Designing a minibinder against a DUF2384 domain-containing protein

A tryptophan with a second tryptophan just two places before it is the landmark of this site on a DUF2384 domain-containing protein from a Gammaproteobacteria bacterium. Around it lie nonpolar helical side chains, two loop glutamates and the target's C-terminal tail.

The target sequence is: MVGYQDVLALLGGRAAVGKGVKTVADLDAAVSAGLPRAALDHVVEYAAPPAERAKLRNRVVPRASYQRRRRLSAAHSAATERLARVAAMARWVWEDDQKARQFLWRTHPELGGRRPIDVALTELGAREVEEILARGIHGLPV

The 66-residue starting binder is: DESEEEREREWRYLRQLAEYLKRKLPDSKAARKFRRLFLQFRFGPDEEREEIFKELMELYRELEKQ

Computed backbone of the complex, before any changes:
């Protein structure tokens, strides 16, 4: 399925996150220590069409905080990683970037008519999106 | 709605096949592809559903030969 390397790629790879990231534990430590704001730029560039990128970025990190700092807080880094993880799952399922974005930006009855991109902005919401994909694989009721 | 009931029957059938293939061929790249296509069938646009269903059934037939 999706591994830490898929998430790392969407965060901008080792070039953006740190050359020492070689395991899931390394990625977790990097998120806890604070990701560079460029990692958020990379995720947003993948997950959103050009016209929506600034708005999505500002929903993850307030504009003033983003402009003032080159490194994200631990909380904003965790939110960035969650968004990257949801996007990585969509990428894995569709193997086509435009189709993966289509999933993220459409409404789904399984999410109560909400869009995955909106739902994924919270910890519980990101889990919900991941679960509907995983549940569909494992045959659990939706 | 009759088409909604038919879609639910198709979804349940494909889910059973996906579960069967996961048990029978847990590490198979083809079984992973079946699972991926199943998700595309479930969560993708309606206009692609028929073609994805045909691809799923072709892939299942090939896997049964193994």
């Amino acid at each position: 399925m999706v591994g830490y390397q898929d998430v790392l790629a969407l965060l901008g790879g080792r070039a953006a996150v740190g050359k020492g990231v070689k395991t899931v534990a390394d990625l977790d430590a990097a998120v806890s220590a604070g990701l560079p704001r460029a990692a958020l730029d990379h995720v947003v560039e993948y997950a959103a069409p050009p016209a929506e990128r600034a708005k999505l970025r500002n929903r993850v990190v307030p504009r003033a905080s983003y402009q003032r700092r080159r490194r994200l807080s631990a909380a904003h880094s965790a939110a960035t990683e969650r968004l990257a993880r949801v996007a990585a799952m969509a990428r894995w399922v569709w193997e086509d970037d435009q189709k993966a974005r289509q999933f993220l930006w459409r409404t789904h009855p399984e999410l109560g008519g909400r869009r995955p991109i909106d739902v994924a902005l919270t910890e519980l919401g990101a889990r919900e999106v991941e679960e509907i994909l995983a549940r569909g694989i494992h045959g659990l009721p939706v | 709605d009759e088409s909604e009931e038919e879609r639910e029957r198709e979804w349940r059938y494909l889910r059973q096949l996906a579960e069967y293939l996961k048990r029978k061929l847990p590490d198979s790249k083809a079984a992973r592809k079946f699972r991926r296509l199943f998700l595309q069938f479930r969560f993708g646009p309606d206009e692609e559903r028929e073609e994805i269903f045909k691809e799923l059934m072709e892939l299942y037939r090939e896997l049964e030969k193994q």

Every structure and change in binding described here is a computed prediction, not an experimental observation. At the start, the binder's second helix supplies most of the contacts, while its first helix reaches the target's tail. Each round mutates the best design so far, called the template, and is judged against it.

1. Would one anticipate the L39E variant to bind less well than the template? Yes, it is predicted to bind far less well. Leu39, on the binder's second helix, nestles among the target's Val93, Leu133, Gly136 and Ile137. With glutamate there, the binder cannot be placed reliably, probably because burying a charge in this nonpolar patch is costly. Leucine stays.

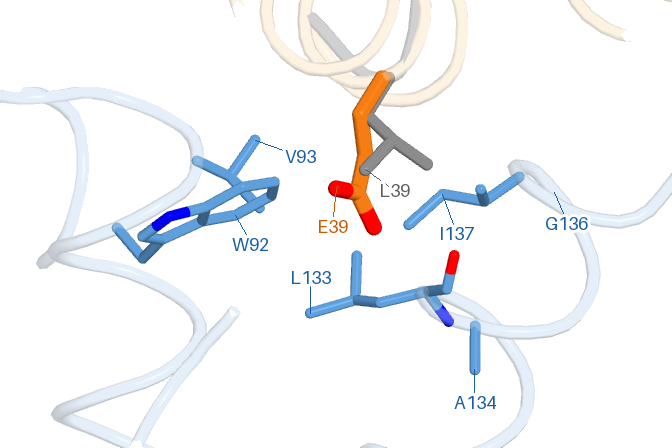
L39E overlaid on the earlier pose near target Val93, Leu133 and Ile137, with the old side chain gray, the new one orange and target residues blue. These views use one predicted model apiece and draw its polar contacts as dashes; a bond that most other predictions lack is treated as absent in the text.

2. Evaluate S28K with Q40R: better binder, worse binder, or equivalent? Better, by prediction, and the pair enters the template. Both sit on the second helix. Arg40 keeps glutamine's hydrogen bond to the target's Val93 backbone and its contact with Trp94, and adds packing on Val93 and a salt bridge to Glu95. Lys28 only grazes target Val142, where serine had no lasting contact. The pose also shifts, giving binder Arg15 and Lys22 new hydrogen bonds to the target's backbone. The salt bridge is an attractive explanation, but neither mutation is tested alone.

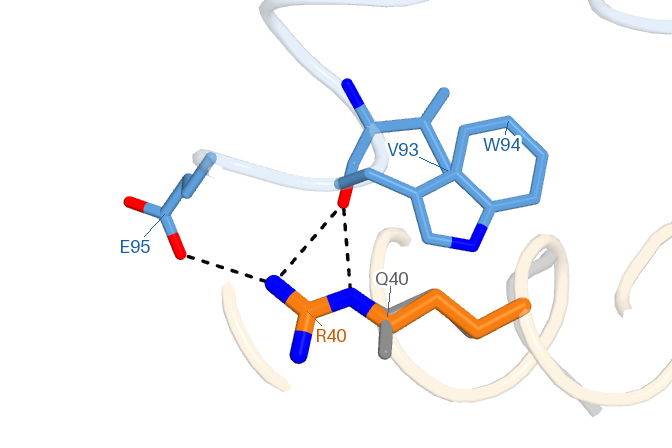
Q40R beside target Val93, Trp94 and Glu95.

3. True or false: with K22L, the binder no longer binds as well as the template? True, it is predicted to bind less well. Lys22, on the first helix, hydrogen-bonds to the backbone of target Gly139 and leans on Pro141. Leucine touches Leu140 and Pro141 but cannot form that bond, and binder Ala31 loses contact with the tail. New tail contacts from binder Glu19 and Arg35 apparently do not compensate, so lysine remains.

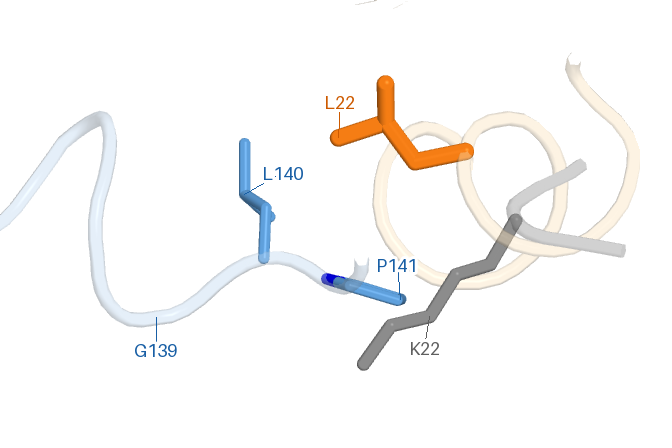
K22L beside target Gly139, Leu140 and Pro141.

4. With R35A, would the binder hold the target more firmly? Yes, a firmer hold is predicted, and alanine is carried forward. Arg35, on the second helix, lies against target Ile137 and Leu140 and hydrogen-bonds to the Pro141 backbone. Alanine keeps only Ile137, and binder Arg15 and Lys22 lose hydrogen bonds too. However, binder Arg32, Phe34 and Phe38 now meet target Val142, Leu140 and Gly136, respectively. Removing a long side chain may let its neighbors settle closer.

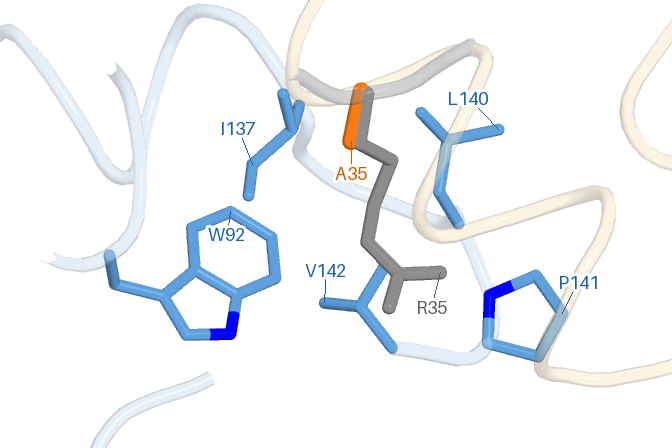
R35A with target Ile137, Leu140, Pro141 and Val142.

5. Would ordering L39F give me a better binder than I have now? No, a far worse one is predicted. The template's Leu39 fits against target Val93, Leu133 and Ile137, whereas the phenylalanine variant finds no dependable binding position and is dropped. Taken with the glutamate result, this suggests that the patch selects for size and shape as well as nonpolar character.

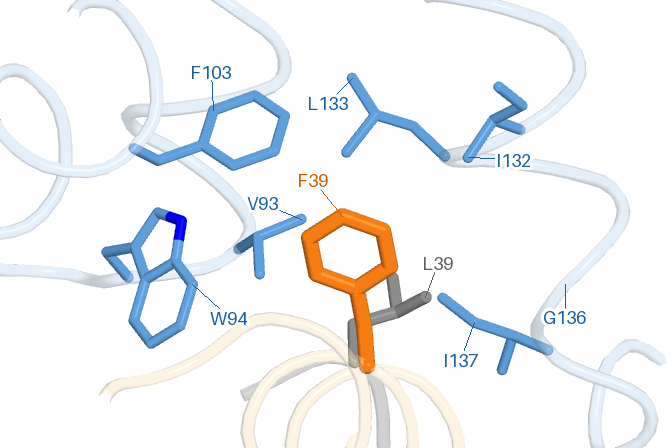
L39F among target Val93, Trp94, Phe103, Leu133 and Ile137.

6. True or false: R42L strengthens binding? False; predicted binding is essentially unchanged. Arg42, on the second helix, forms a salt bridge with target Glu110, while leucine merely brushes Glu110 and Gly136. The bridge seems to add little overall, perhaps because pairing charges means giving up some of their contact with water. The template keeps arginine.

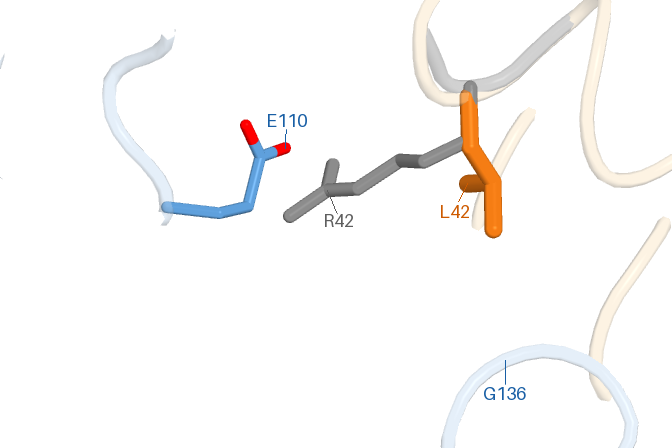
R42L near target Glu110 and Gly136.

7. Would one expect R32V to bind less well than the template? No, comparable binding is anticipated. At this second-helix position, arginine and valine both rest against target Trp92 and Val142. That contact probably relies on the side chain's carbon atoms more than its charge. With no clear gain, the template is unchanged.

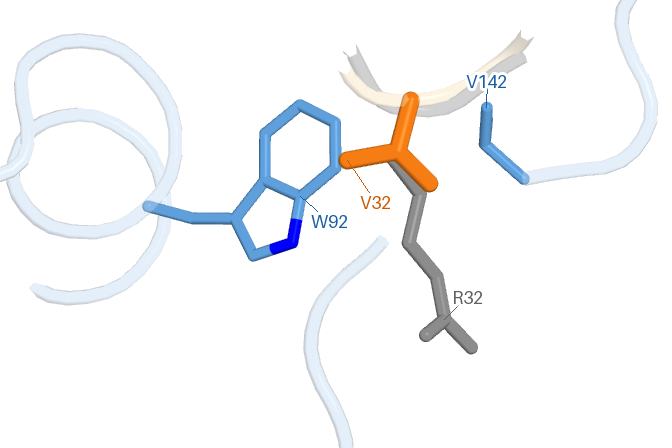
R32V with target Trp92 and Val142.

8. Is P45Q better, worse, or equivalent? Equivalent, as computed. Pro45, in the loop after the binder's second helix, is only just within reach of target Gln102 and Arg106. Glutamine lies against Gln102 and hydrogen-bonds to it, but such a bond may simply replace one with water. Proline is retained.

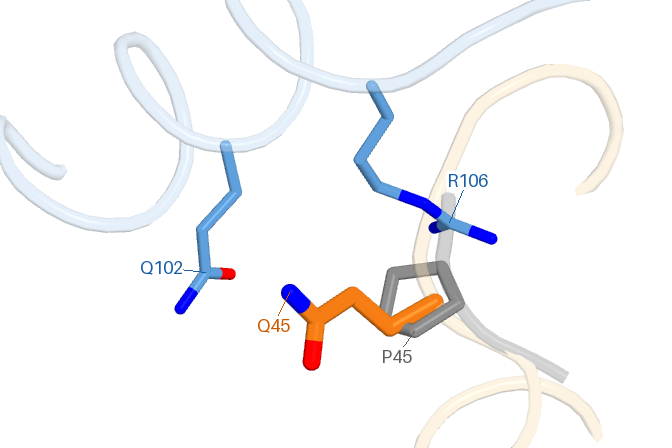
P45Q near target Gln102 and Arg106.

9. True or false: with G44K, the binder falls short of the template? True, modelled binding is weaker. Gly44, in the same loop, lightly touches target Trp94 and Arg106. Lysine gains a hydrogen bond to target Gln102 but puts its positive charge near Arg106. Repulsion may contribute, as may the loss of glycine's backbone freedom. The mutation is set aside.

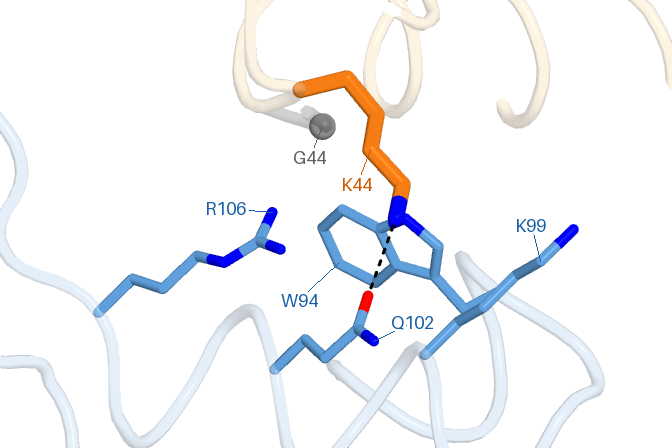
G44K with target Trp94, Lys99, Gln102 and Arg106.

10. Would R36H and R40H together give a firmer hold? No, a far weaker one is predicted. These second-helix arginines both form salt bridges with target Glu95, and they hydrogen-bond to the backbones of Trp92 and Val93, respectively. The double mutant yields no trustworthy complex. Histidine is shorter and mostly uncharged, so it likely cannot sustain this network, though the round does not separate the two mutations. Both arginines stay.

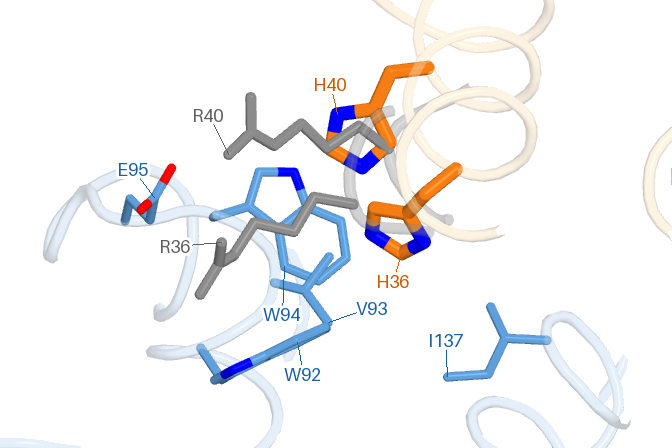
R36H and R40H overlaid on the earlier pose, with target Trp92, Val93, Trp94 and Glu95.

11. Would ordering G44I with E48D get me a better binder? No, the prediction is a worse one. Isoleucine in the loop makes fuller contact with target Trp94 than glycine does. On the third helix, shortening Glu48 to aspartate preserves the charge but loses a salt bridge to target Lys99. Either that loss or a strained loop could be responsible, and neither mutation is kept.

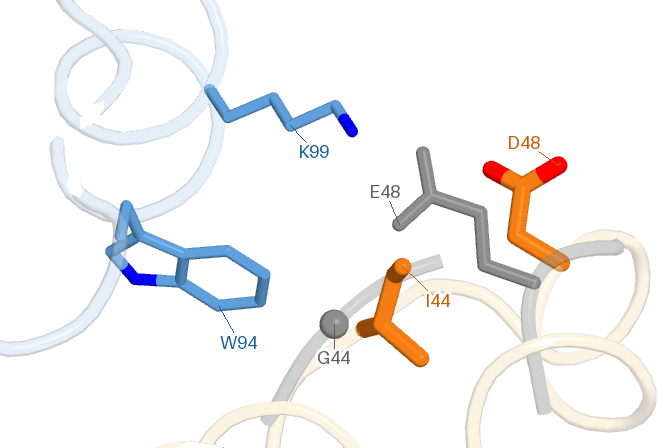
G44I and E48D with target Trp94 and Lys99.

12. True or false: E4G tightens binding? False; computed binding is about the same. Position 4, early in the first helix, makes no persistent contact with the target as either glutamate or glycine. Glycine tends to loosen helices, but that seems to matter little so near the chain's end. The template keeps Glu4.

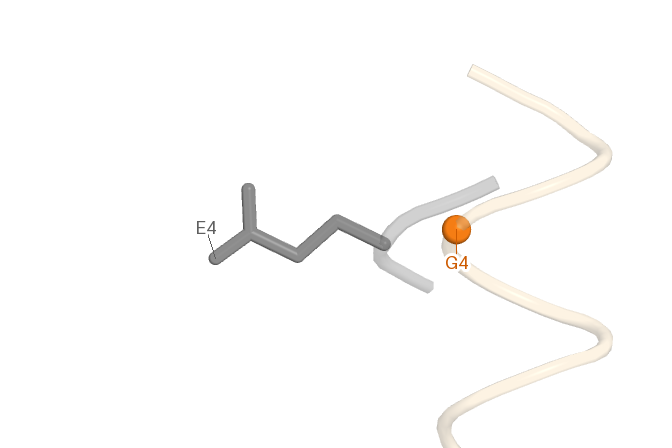
E4G with the old binder overlaid on the new pose and no target residue close enough to draw.

13. Is the F34L variant expected to bind less well than the template? No; it is predicted to bind better, and it becomes the new template. Both side chains reach from the second helix to target Leu140, so the contact changes lie elsewhere. On the first helix, Arg7 gains a salt bridge to target Glu110, and Trp11 and Arg15 meet target His138, while binder Phe38 leaves target Gly136. The smaller leucine may allow the first helix to sit more snugly.

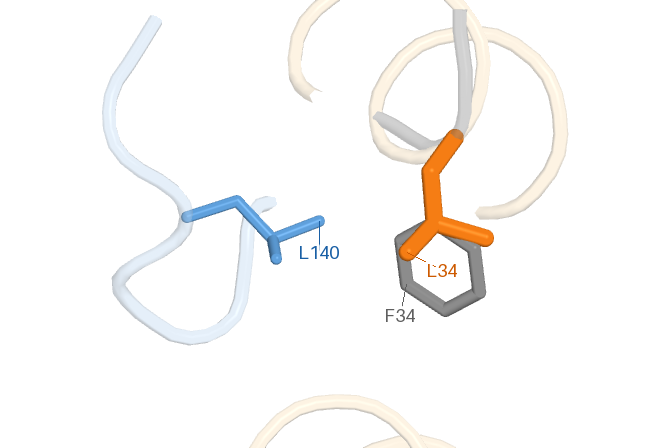
F34L beside target Leu140.

14. Evaluate R36Q: better, worse, or equivalent? Far worse, by prediction. Glutamine preserves Arg36's hydrogen bond to the target's Trp92 backbone and its packing against Trp92 and Val93, but the salt bridge to Glu95 becomes a plain hydrogen bond. Binder Arg7 and Trp11 also lose contacts. Although binder Arg32 now pairs with Glu95, it does not rescue the variant, which suggests that the charge belongs at position 36. Arginine stays.

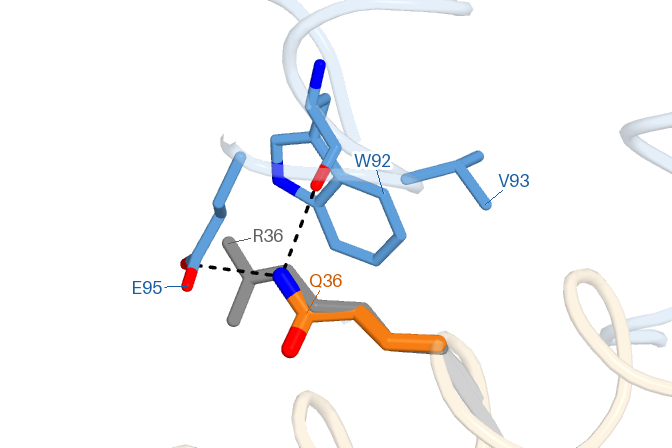
R36Q with target Trp92, Val93 and Glu95.

15. True or false: with P26G, the binder no longer matches the template? True, it is expected to bind far less well. Pro26, in the loop between the first two helices, has no steady partner on the target, yet the glycine variant has no reliable bound arrangement. Contacts do not explain this. Proline, which is kept, may stiffen the turn that aligns the helices.

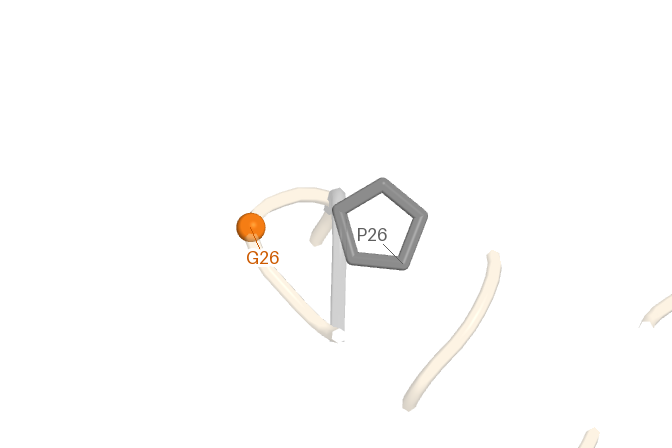
P26G, with no target residue near enough to be shown.

16. Would the binder grip more firmly with L14K? No, much less firmly, according to the prediction. Leu14, on the first helix, rests against target His138, and lysine gives up that contact. Binder Arg7 also parts from target Glu110, and binder Leu25 from Pro141. A charge here may disturb how the helix is seated, so the template's leucine appears the better fit and remains.

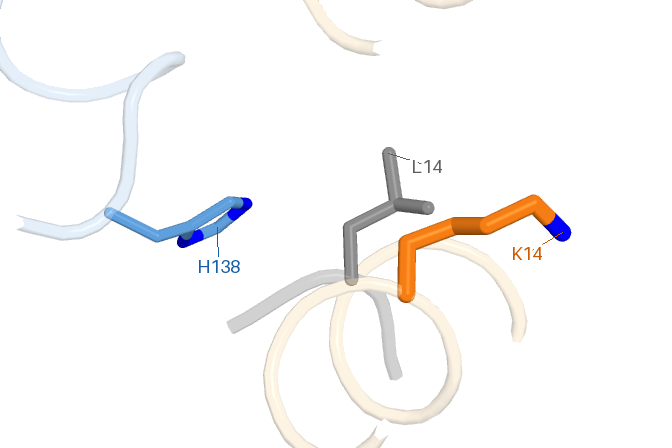
L14K beside target His138.

17. Would an order for A31M bring me a better binder? No, a far worse one is expected. Ala31, early in the second helix, sits against target Pro141. With methionine, no convincing placement emerges, plausibly because the tail lies too close to admit a long side chain. Alanine is retained.

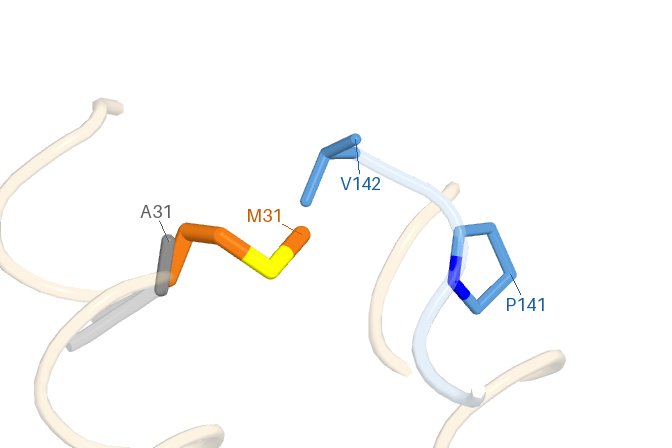
A31M near target Pro141 and Val142.

18. True or false: G44D strengthens binding? False; predicted binding gets much weaker, and glycine stays. Aspartate presses against target Trp94 and hydrogen-bonds to it, where glycine only skims it, but binder Arg7 loses target Glu110 and binder Trp11 loses Gly136 and His138. Positive, nonpolar and negative replacements all fare worse, the nonpolar one alongside another mutation. The common cause may be a loop shape that favors glycine.

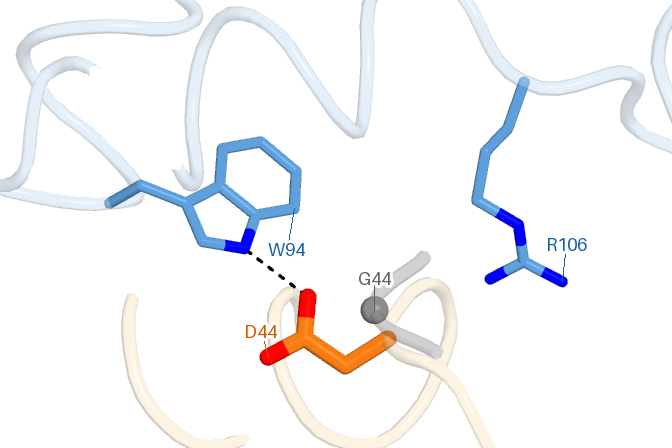
G44D with target Trp94 and Arg106.

The best design overall comes from round 13 and carries S28K, F34L, R35A and Q40R. It is predicted to bind far better than the starting design, and its interface is modelled with confidence.

Its sequence is: DESEEEREREWRYLRQLAEYLKRKLPDKKAARKLARLFLRFRFGPDEEREEIFKELMELYRELEKQ

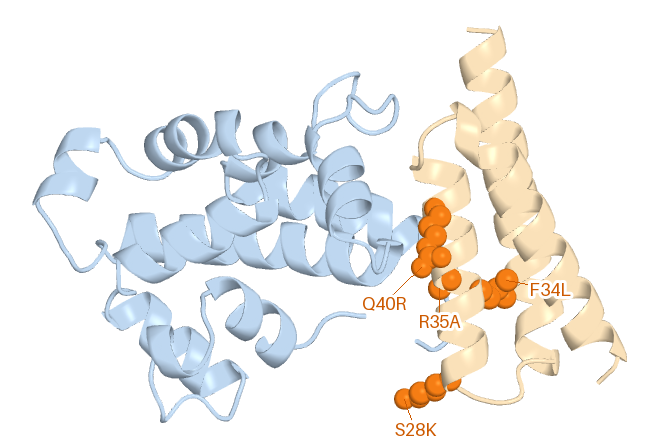
The final complex, with the target pale blue, the binder pale orange and side chains that differ from the start as orange spheres.

For this target, the predictions favor a second helix with leucine at 39 against the target's Val93 and Leu133, and arginines at 36 and 40 that reach Glu95 and the adjoining backbone. The evidence is more direct for Arg36 than for Arg40. Binder Phe43 lies among target Trp94, Phe103, Ile132 and Leu133, though no round tests it.

Along the target's tail, they favor compact nonpolar side chains on the binder: alanine at 31 and 35 and leucine at 14 and 34, accompanied by lysine at 22. The binder's loops do best with Pro26 and Gly44, while positions 4, 32, 42 and 45 tolerate the replacements tried. The changes to avoid, by prediction, are added charge at 14 or 39, added bulk at 31 or 39, loss of the charge at 36, and replacement of Pro26 or Gly44, even when the new side chain offers an extra contact.